Target, tRNA threonylcarbamoyladenosine biosynthesis protein TsaE from Bacteria candidate phyla: MKTYITKNSEETEKLGRSLARSIKPPAIIALESDLGGGKTTLVKGLAKGLGIKENVVSPTFVLERIYRIPKRPYSLYHYDLYRIKPDDILVDEILENAKDNVVAIEWAEKIAKKLPKIAIRVRIYSLREQDKRKIAIKGPTG

Starting nanobody, numbered sequentially along the chain: QVQLQESGGGLVQAGGSLRLSCAASGSTSSIYSMGWYRQAPGKQREFVAISFGKLINYAGSVKGRFTISRDNAKNTVYLQMNSLEPEDTAVYYCNVESITGDYWGQGTQVTVSA

Here is the predicted structure of the unmutated complex.
Amino acid sequence: MKTYITKNSEETEKLGRSLARSIKPPAIIALESDLGGGKTTLVKGLAKGLGIKENVVSPTFVLERIYRIPKRPYSLYHYDLYRIKPDDILVDEILENAKDNVVAIEWAEKIAKKLPKIAIRVRIYSLREQDKRKIAIKGPTG
Amino acid sequence: QVQLQESGGGLVQAGGSLRLSCAASGSTSSIYSMGWYRQAPGKQREFVAISFGKLINYAGSVKGRFTISRDNAKNTVYLQMNSLEPEDTAVYYCNVESITGDYWGQGTQVTVSA
């Protein structure tokens, strides 16, 4: 387990860019935090590190957004489970997509028991200072 | 509801080889990963090898000596263990991940004598 302290959203985004350098399919990045904790900021960094030029926005109301990764035969799938009760059909779809793509999941604690051991688990904790975060990165354990 | 049957363990001299097998039965159509873990006396269970889709990955301590493979028709995963050393002595566990759960075999003992 590796732990990072970020002072602001720019540092959280930079951590996401750094994480992208080691990410290839199959890949699952499972994010957990309180509301407004920085999950989407980290995914923005991840997307930039993968070379994605589009603005990344939270898919909270649409469940899923897909971004093509330039010069690669795979995409970034960005899920947000905040507004739904995930069932086995959805989890199966997410895991199937992860076989050939990079998958990032916000509110992944809703499917925590279904996440495979190859998943990278990211927990973001808000600290006392308004914009500081503690970011714990675990895995993969397989 | 996946049942696992492990086999292939035993006693071998250092430098020798063993091949472990783990057959999965029951609800096998939704299996996402098959892999191997091990636990030496007084230590925590540790990762050895995993197969997930086209991905094959190994723990650094076994890379180059161990090979994981699958027979999808038989729902069976294998671990070919070459160049065995006493530090490889452990109970080896098969692990299967599916949509219905995270399943573990009963373990098979591998003992490598000097």
């Amino acid at each position: 387990m590796k732990t990072y302290i970020t002072k602001n959203s720019e540092e959280t985004e930079k951590l996401g860019r750094s994480l992208a350098r080691s990410i290839k399919p199959p890949a699952i990045i499972a994010l957990e935090s309180d509301l407004g904790g920085g999950k989407t900021t980290l995914v923005k960094g991840l997307a930039k590190g993968l070379g994605i030029k589009e603005n990344v926005v939270s898919p909270t109301f649409v469940l899923e957004r897909i971004y093509r990764i330039p010069k690669r035969p795979y995409s970034l799938y960005h899920y947000d489970l905040y507004r739904i009760k995930p069932d086995d059909i959805l989890v199966d779809e997410i895991l199937e997509n992860a076989k050939d793509n990079v998958v990032a999941i916000e509110w992944a604690e809703k499917i925590a028991k279904k996440l495979p051991k190859i998943a990278i688990r990211v927990r973001i904790y808000s600290l006392r200072e308004q914009d500081k975060r503690k970011i714990a990165i675990k895995g993969p354990t397989g | 509801q996946v049942q696992l049957q492990e086999s292939g363990g035993g006693l071998v001299q250092a430098g020798g080889s063993l091949r472990l097998s783990c057959a999965a039965s029951g609800s096998t159509s939704s299996i996402y990963s098959m892999g191997w873990y091990r636990q030496a006396p007084g230590k925590q269970r540790e990762f050895v090898a995993i197969s997930f889709g086209k991905l094959i990955n190994y723990a650094g301590s076994v890379k180059g000596r161990f090979t994981i493979s699958r027979d999808n028709a038989k729902n069976t995963v294998y671990l070919q263990m070459n160049s065995l050393e006493p530090e490889d002595t452990a109970v080896y566990y098969c692990n299967v991940e599916s949509i219905t759960g995270d399943y573990w075999g009963q373990g098979t003992q591998v003992t490598v004598s000097a």

Every structure here is modelled, and every effect on binding comes from a computed interface score rather than an experiment.

What does N57R, in the nanobody's CDR2, do to binding?

Prediction: Computed binding goes up, and this variant becomes the current lead. Asn57 only grazes the target's last residue, Gly142, whereas Arg57 hydrogen-bonds to its backbone. The longer side chain probably brings a donor within reach of the chain end.

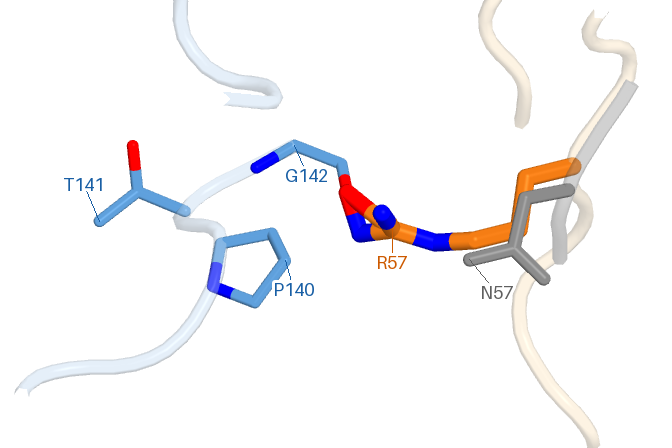
N57R beside target Pro140, Thr141 and Gly142, with the old side chain in gray, the new one in orange and target residues in blue. Only one of the repeated predictions is pictured each time, with dashes for its possible hydrogen bonds; some don't hold up in repeat predictions, and the text doesn't count them.

How does the lead respond to F52L in CDR2 together with I99L in CDR3?

Prediction: The variant comes out far behind, with no reliable placement on the target. In the lead, Phe52 lies against target Pro26, Lys99, Pro116 and Ile118, while Ile99 meets target Asp88 and Val91 and hydrogen-bonds through its backbone to Lys114. Leucine keeps both sites hydrophobic, so shape may matter at one or both.

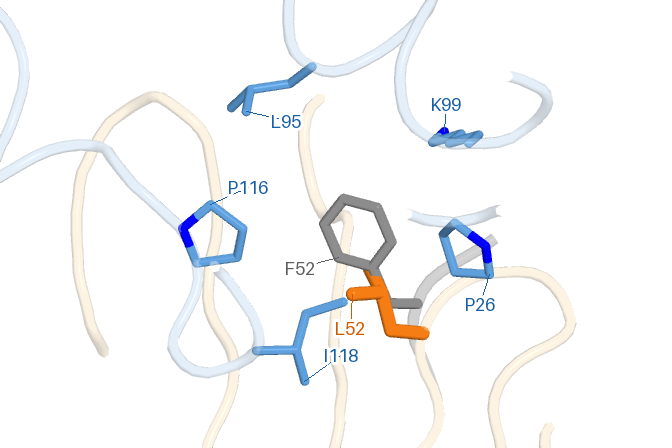
F52L among target Pro26, Leu95, Lys99, Pro116 and Ile118.

What happens when S33A removes a hydroxyl from CDR1?

Prediction: The mutation is computed to be strongly unfavorable, and the binding geometry becomes uncertain. Binder Ser33 has no consistent contact with the target, so contacts do not explain the loss. Its hydroxyl might help shape the loop.

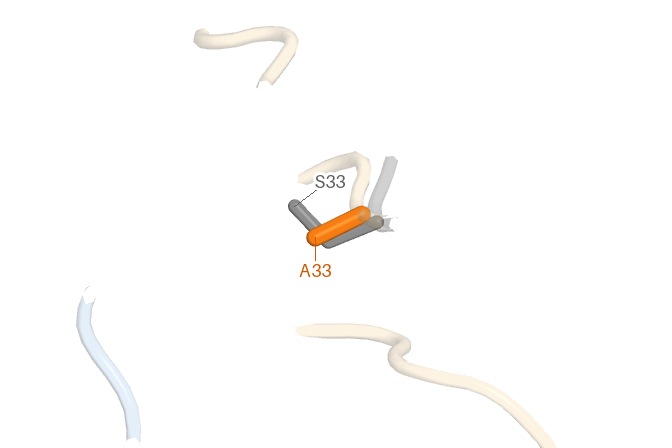
S33A, with no target residue near enough to be drawn.

What about pairing L55F in CDR2 with D102E in CDR3?

Prediction: The pair is predicted to bind much more weakly. Binder Leu55 rests on target Pro26 and Ile118, and binder Asp102 forms a salt bridge with target Lys117. No dependable complex emerges for the variant. The ring may crowd its site, or the longer acid may misplace its charge.

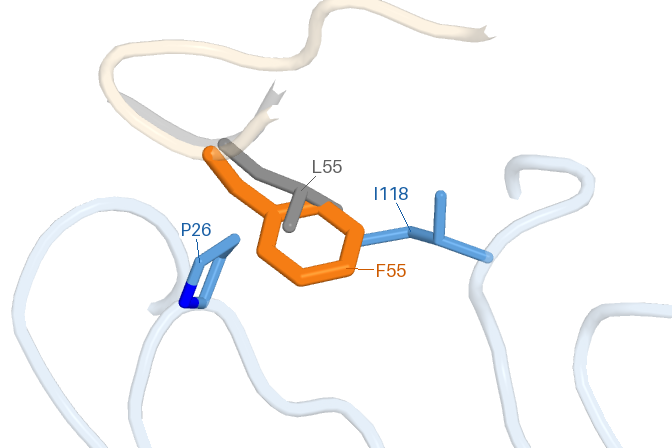
L55F next to target Pro26 and Ile118.

How does I99T fare on its own?

Prediction: Computed binding goes down sharply, and the nanobody has no clear position on the target. Threonine keeps the branching of binder Ile99 but is smaller and polar. This suggests that the contact with the target helix at Asp88 and Val91 needs more hydrocarbon surface.

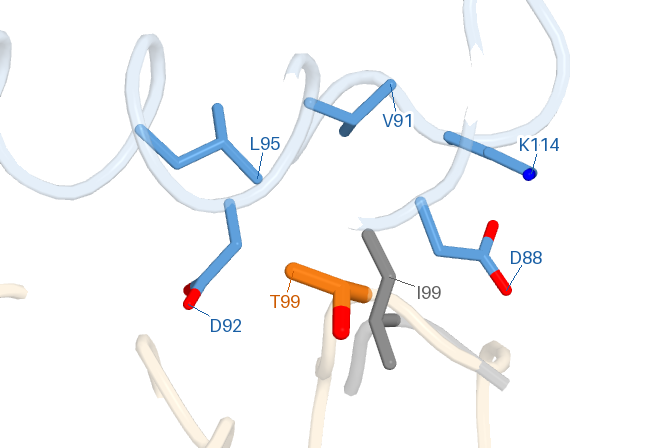
I99T with target Asp88, Val91, Asp92, Leu95 and Lys114.

What follows from combining G53I in CDR2 and N95Q in CDR3?

Prediction: The variant is far inferior by the score, and its contacts cannot be trusted. Binder Gly53 just brushes target Lys99, and binder Asn95 hydrogen-bonds to target Lys117. A branched side chain could strain CDR2, or glutamine's extra length could spoil the hydrogen bond.

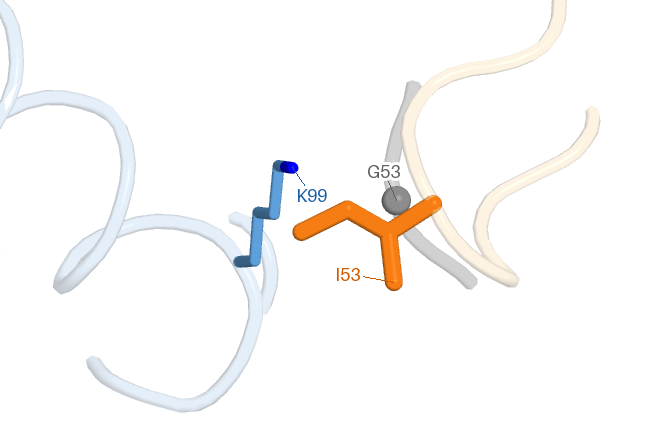
G53I near target Lys99, with the variant overlaid on the earlier design's pose.

What do G53A and R57D do together in CDR2?

Prediction: Computed binding is essentially unchanged, so the lead still carries only N57R. Binder Ala53 now leans on target Lys99, while Asp57 loses the arginine's hydrogen bond to target Gly142. A gain and a loss may cancel, though neither is tested separately.

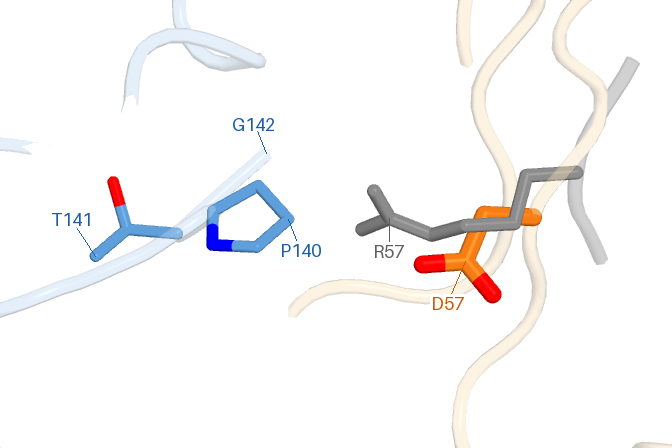
R57D beside target Pro140, Thr141 and Gly142.

Where does F52V with D102Q leave the design?

Prediction: It comes out well behind the current lead, without a convincing bound arrangement. Valine offers much less surface than binder Phe52 to the target's proline-rich patch, and glutamine lacks the charge that pairs binder Asp102 with target Lys117. Either loss could be responsible.

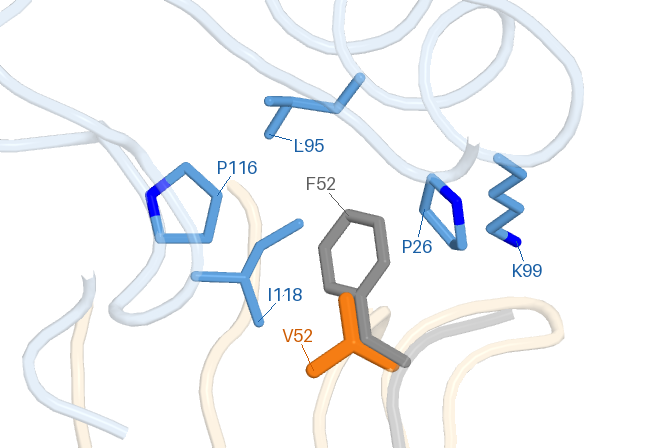
F52V amid target Pro26, Leu95, Lys99, Pro116 and Ile118, superimposed on the earlier design's pose.

What if L55V shrinks one side chain while N95W enlarges another?

Prediction: This combination is computed to be highly unfavorable, and its placement is unresolved. Valine may fall short of target Pro26 and Ile118, which the leucine reaches. Tryptophan puts a bulky ring where a small amide bonds to target Lys117. Their effects cannot be separated.

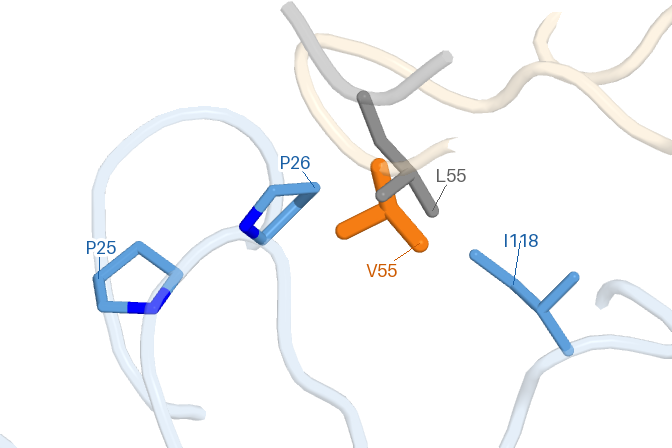
L55V alongside target Pro25, Pro26 and Ile118.

How does S33A behave in the company of R57I?

Prediction: Computed binding falls steeply, and no credible complex results. Isoleucine cannot make the side-chain hydrogen bond from binder Arg57 to target Gly142. However, S33A alone already causes a large drop, so this says little about position 57.

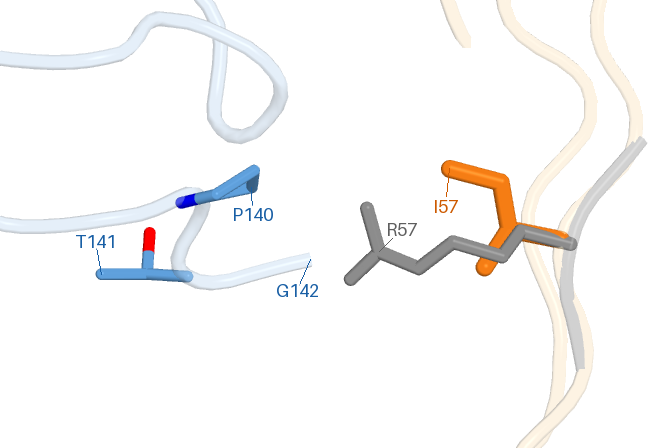
R57I near target Pro140, Thr141 and Gly142, placed on the earlier design's pose.

What comes of adding charges with Y32R in CDR1 and I99D in CDR3?

Prediction: The variant is predicted to bind far more weakly, with no well-defined pose. Binder Tyr32 hydrogen-bonds to target Asp92 and lies against both it and Leu95. Arginine might seem to suit that acid, but it gives up the ring, and binder Asp99 would bring negative charge near target Asp88. Either could disrupt contact with this helix.

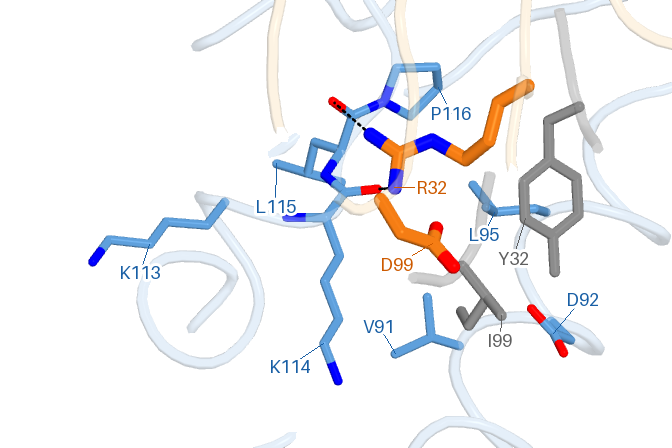
Y32R and I99D with target residues including Val91, Asp92, Leu95 and Lys114.

And what does Y32L do alone?

Prediction: It is markedly inferior by the score, and the new contacts are uncertain. Leucine is hydrophobic but has neither tyrosine's flat ring nor its hydroxyl. Hydrophobicity alone therefore seems insufficient opposite target Asp92 and Leu95.

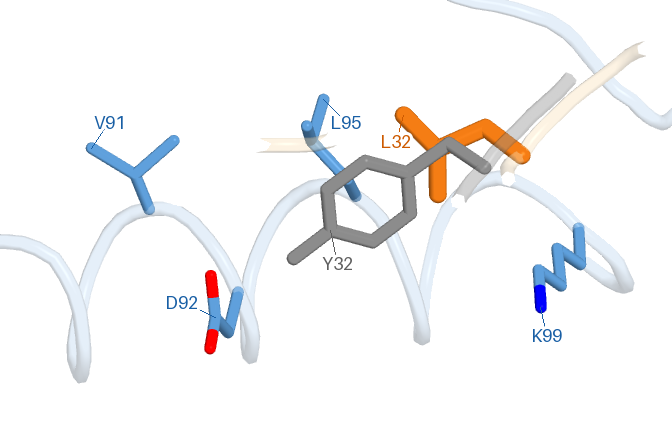
Y32L facing target Val91, Asp92, Leu95 and Lys99.

What is the effect of S30H in CDR1 plus T100S in CDR3?

Prediction: The variant comes out ahead, and both mutations join N57R in the current lead. Binder His30, like the serine before it, only skims target Asp92, and binder position 100 has no lasting target contact with either side chain. The contacts do not account for the gain, and neither mutation can claim it alone.

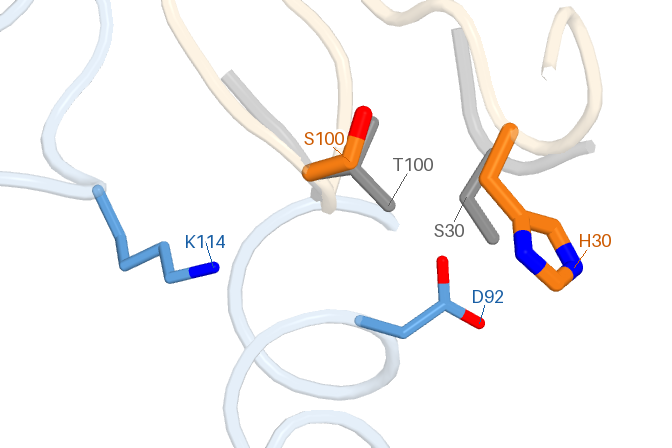
S30H and T100S with target Asp92 and Lys114.

How does S33A play out in this new background?

Prediction: Computed binding goes down, though less severely than before, and the lead keeps Ser33. Neither serine nor alanine engages the target steadily. The repeated loss suggests a role within the nanobody itself.

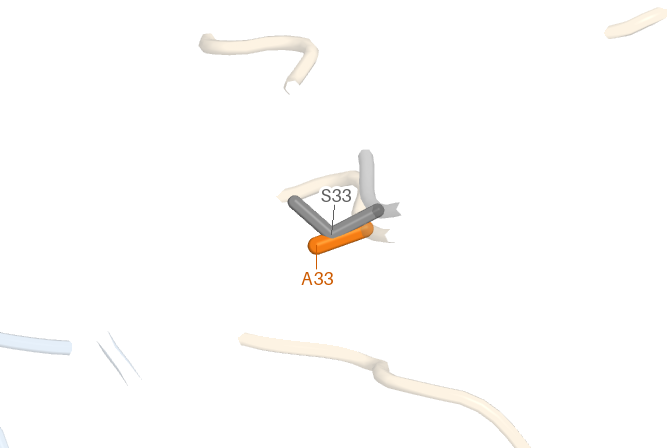
S33A, with no target residue within drawing range.

What happens when G53A is paired with S98A in CDR3?

Prediction: The variant is predicted to bind more tightly and becomes the current lead. Binder Ala53 presses on target Lys99, which glycine hardly reaches, and binder Ile50 gains a contact with target Ile118. Binder position 98 has no steady target contact before or after. Closer CDR2 packing is a plausible cause, but an indirect contribution from S98A remains possible.

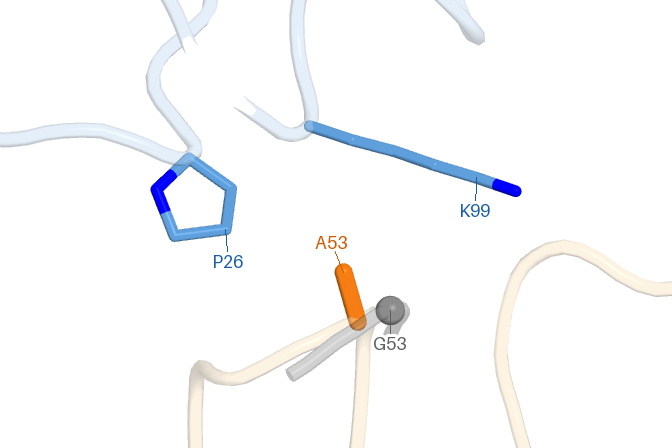
G53A near target Pro26 and Lys99.

What does adding a hydroxyl through F52Y do?

Prediction: The mutation is computed to be unfavorable, so the lead retains Phe52. Tyr52 still touches target Pro26, Pro116 and Ile118 and adds a hydrogen bond to the backbone of target Leu95. However, it loses contact with target Lys99, and binder Tyr37 loses its hydrogen bond to the backbone of target Thr141. Accommodating the hydroxyl may shift the interface at a cost greater than the new bond repays.

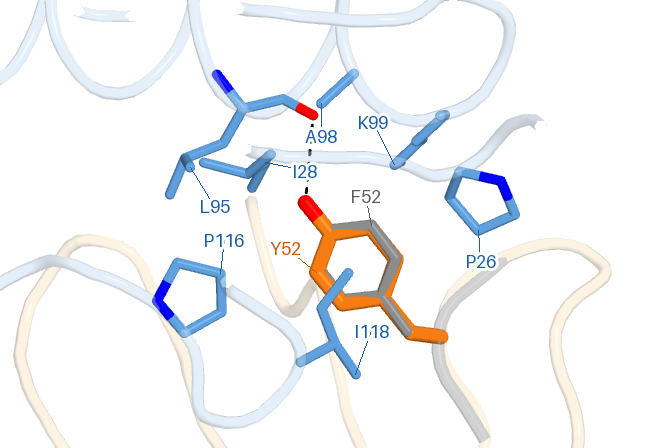
F52Y among target residues including Pro26, Leu95, Lys99, Pro116 and Ile118.

The best design overall carries S30H, G53A, N57R, S98A and T100S. It comes out far ahead of the start in the prediction, with a confidently modelled interface.

Final sequence: QVQLQESGGGLVQAGGSLRLSCAASGSTSHIYSMGWYRQAPGKQREFVAISFAKLIRYAGSVKGRFTISRDNAKNTVYLQMNSLEPEDTAVYYCNVEAISGDYWGQGTQVTVSA

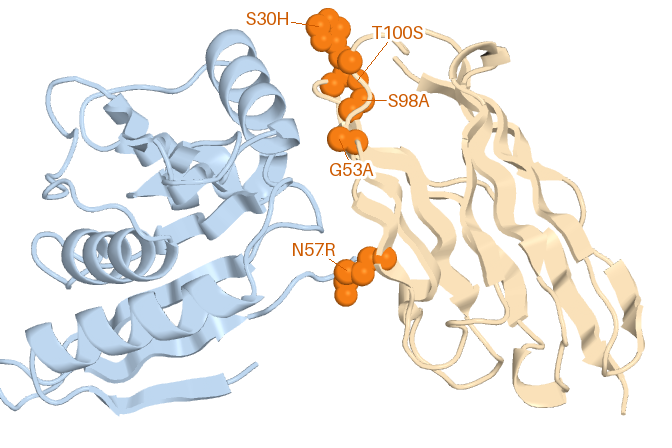
The whole final complex, with the target in pale blue, the binder in pale orange and side chains that differ from the start as orange spheres.

Against this target, the predictions favor an aromatic ring without a hydroxyl at binder position 52, covering target Pro26, Lys99, Pro116 and Ile118. Binder Ile50, Lys54, Leu55 and a small Ala53 extend that packing. Along the target helix from Asp88 to Leu95, they favor the ring and hydroxyl of binder Tyr32 and the branched hydrocarbon of Ile99. In the final model, binder His30 also hydrogen-bonds to target Asp92.

Target Lys117 is the polar center, held by the binder's acidic Glu97 and Asp102, the amide of Asn95 and the rings of Tyr37 and Trp104. Support here is mainly structural, since none of these is mutated alone. At the target's chain end, the predictions favor a long donor such as binder Arg57 reaching the backbone of Gly142.

The clearest changes to avoid in the binder are alanine in place of Ser33, leucine at 32, threonine at 99 and tyrosine at 52. The predictions favor preserving the central side chains, even over similar replacements, and adding contacts around their edges.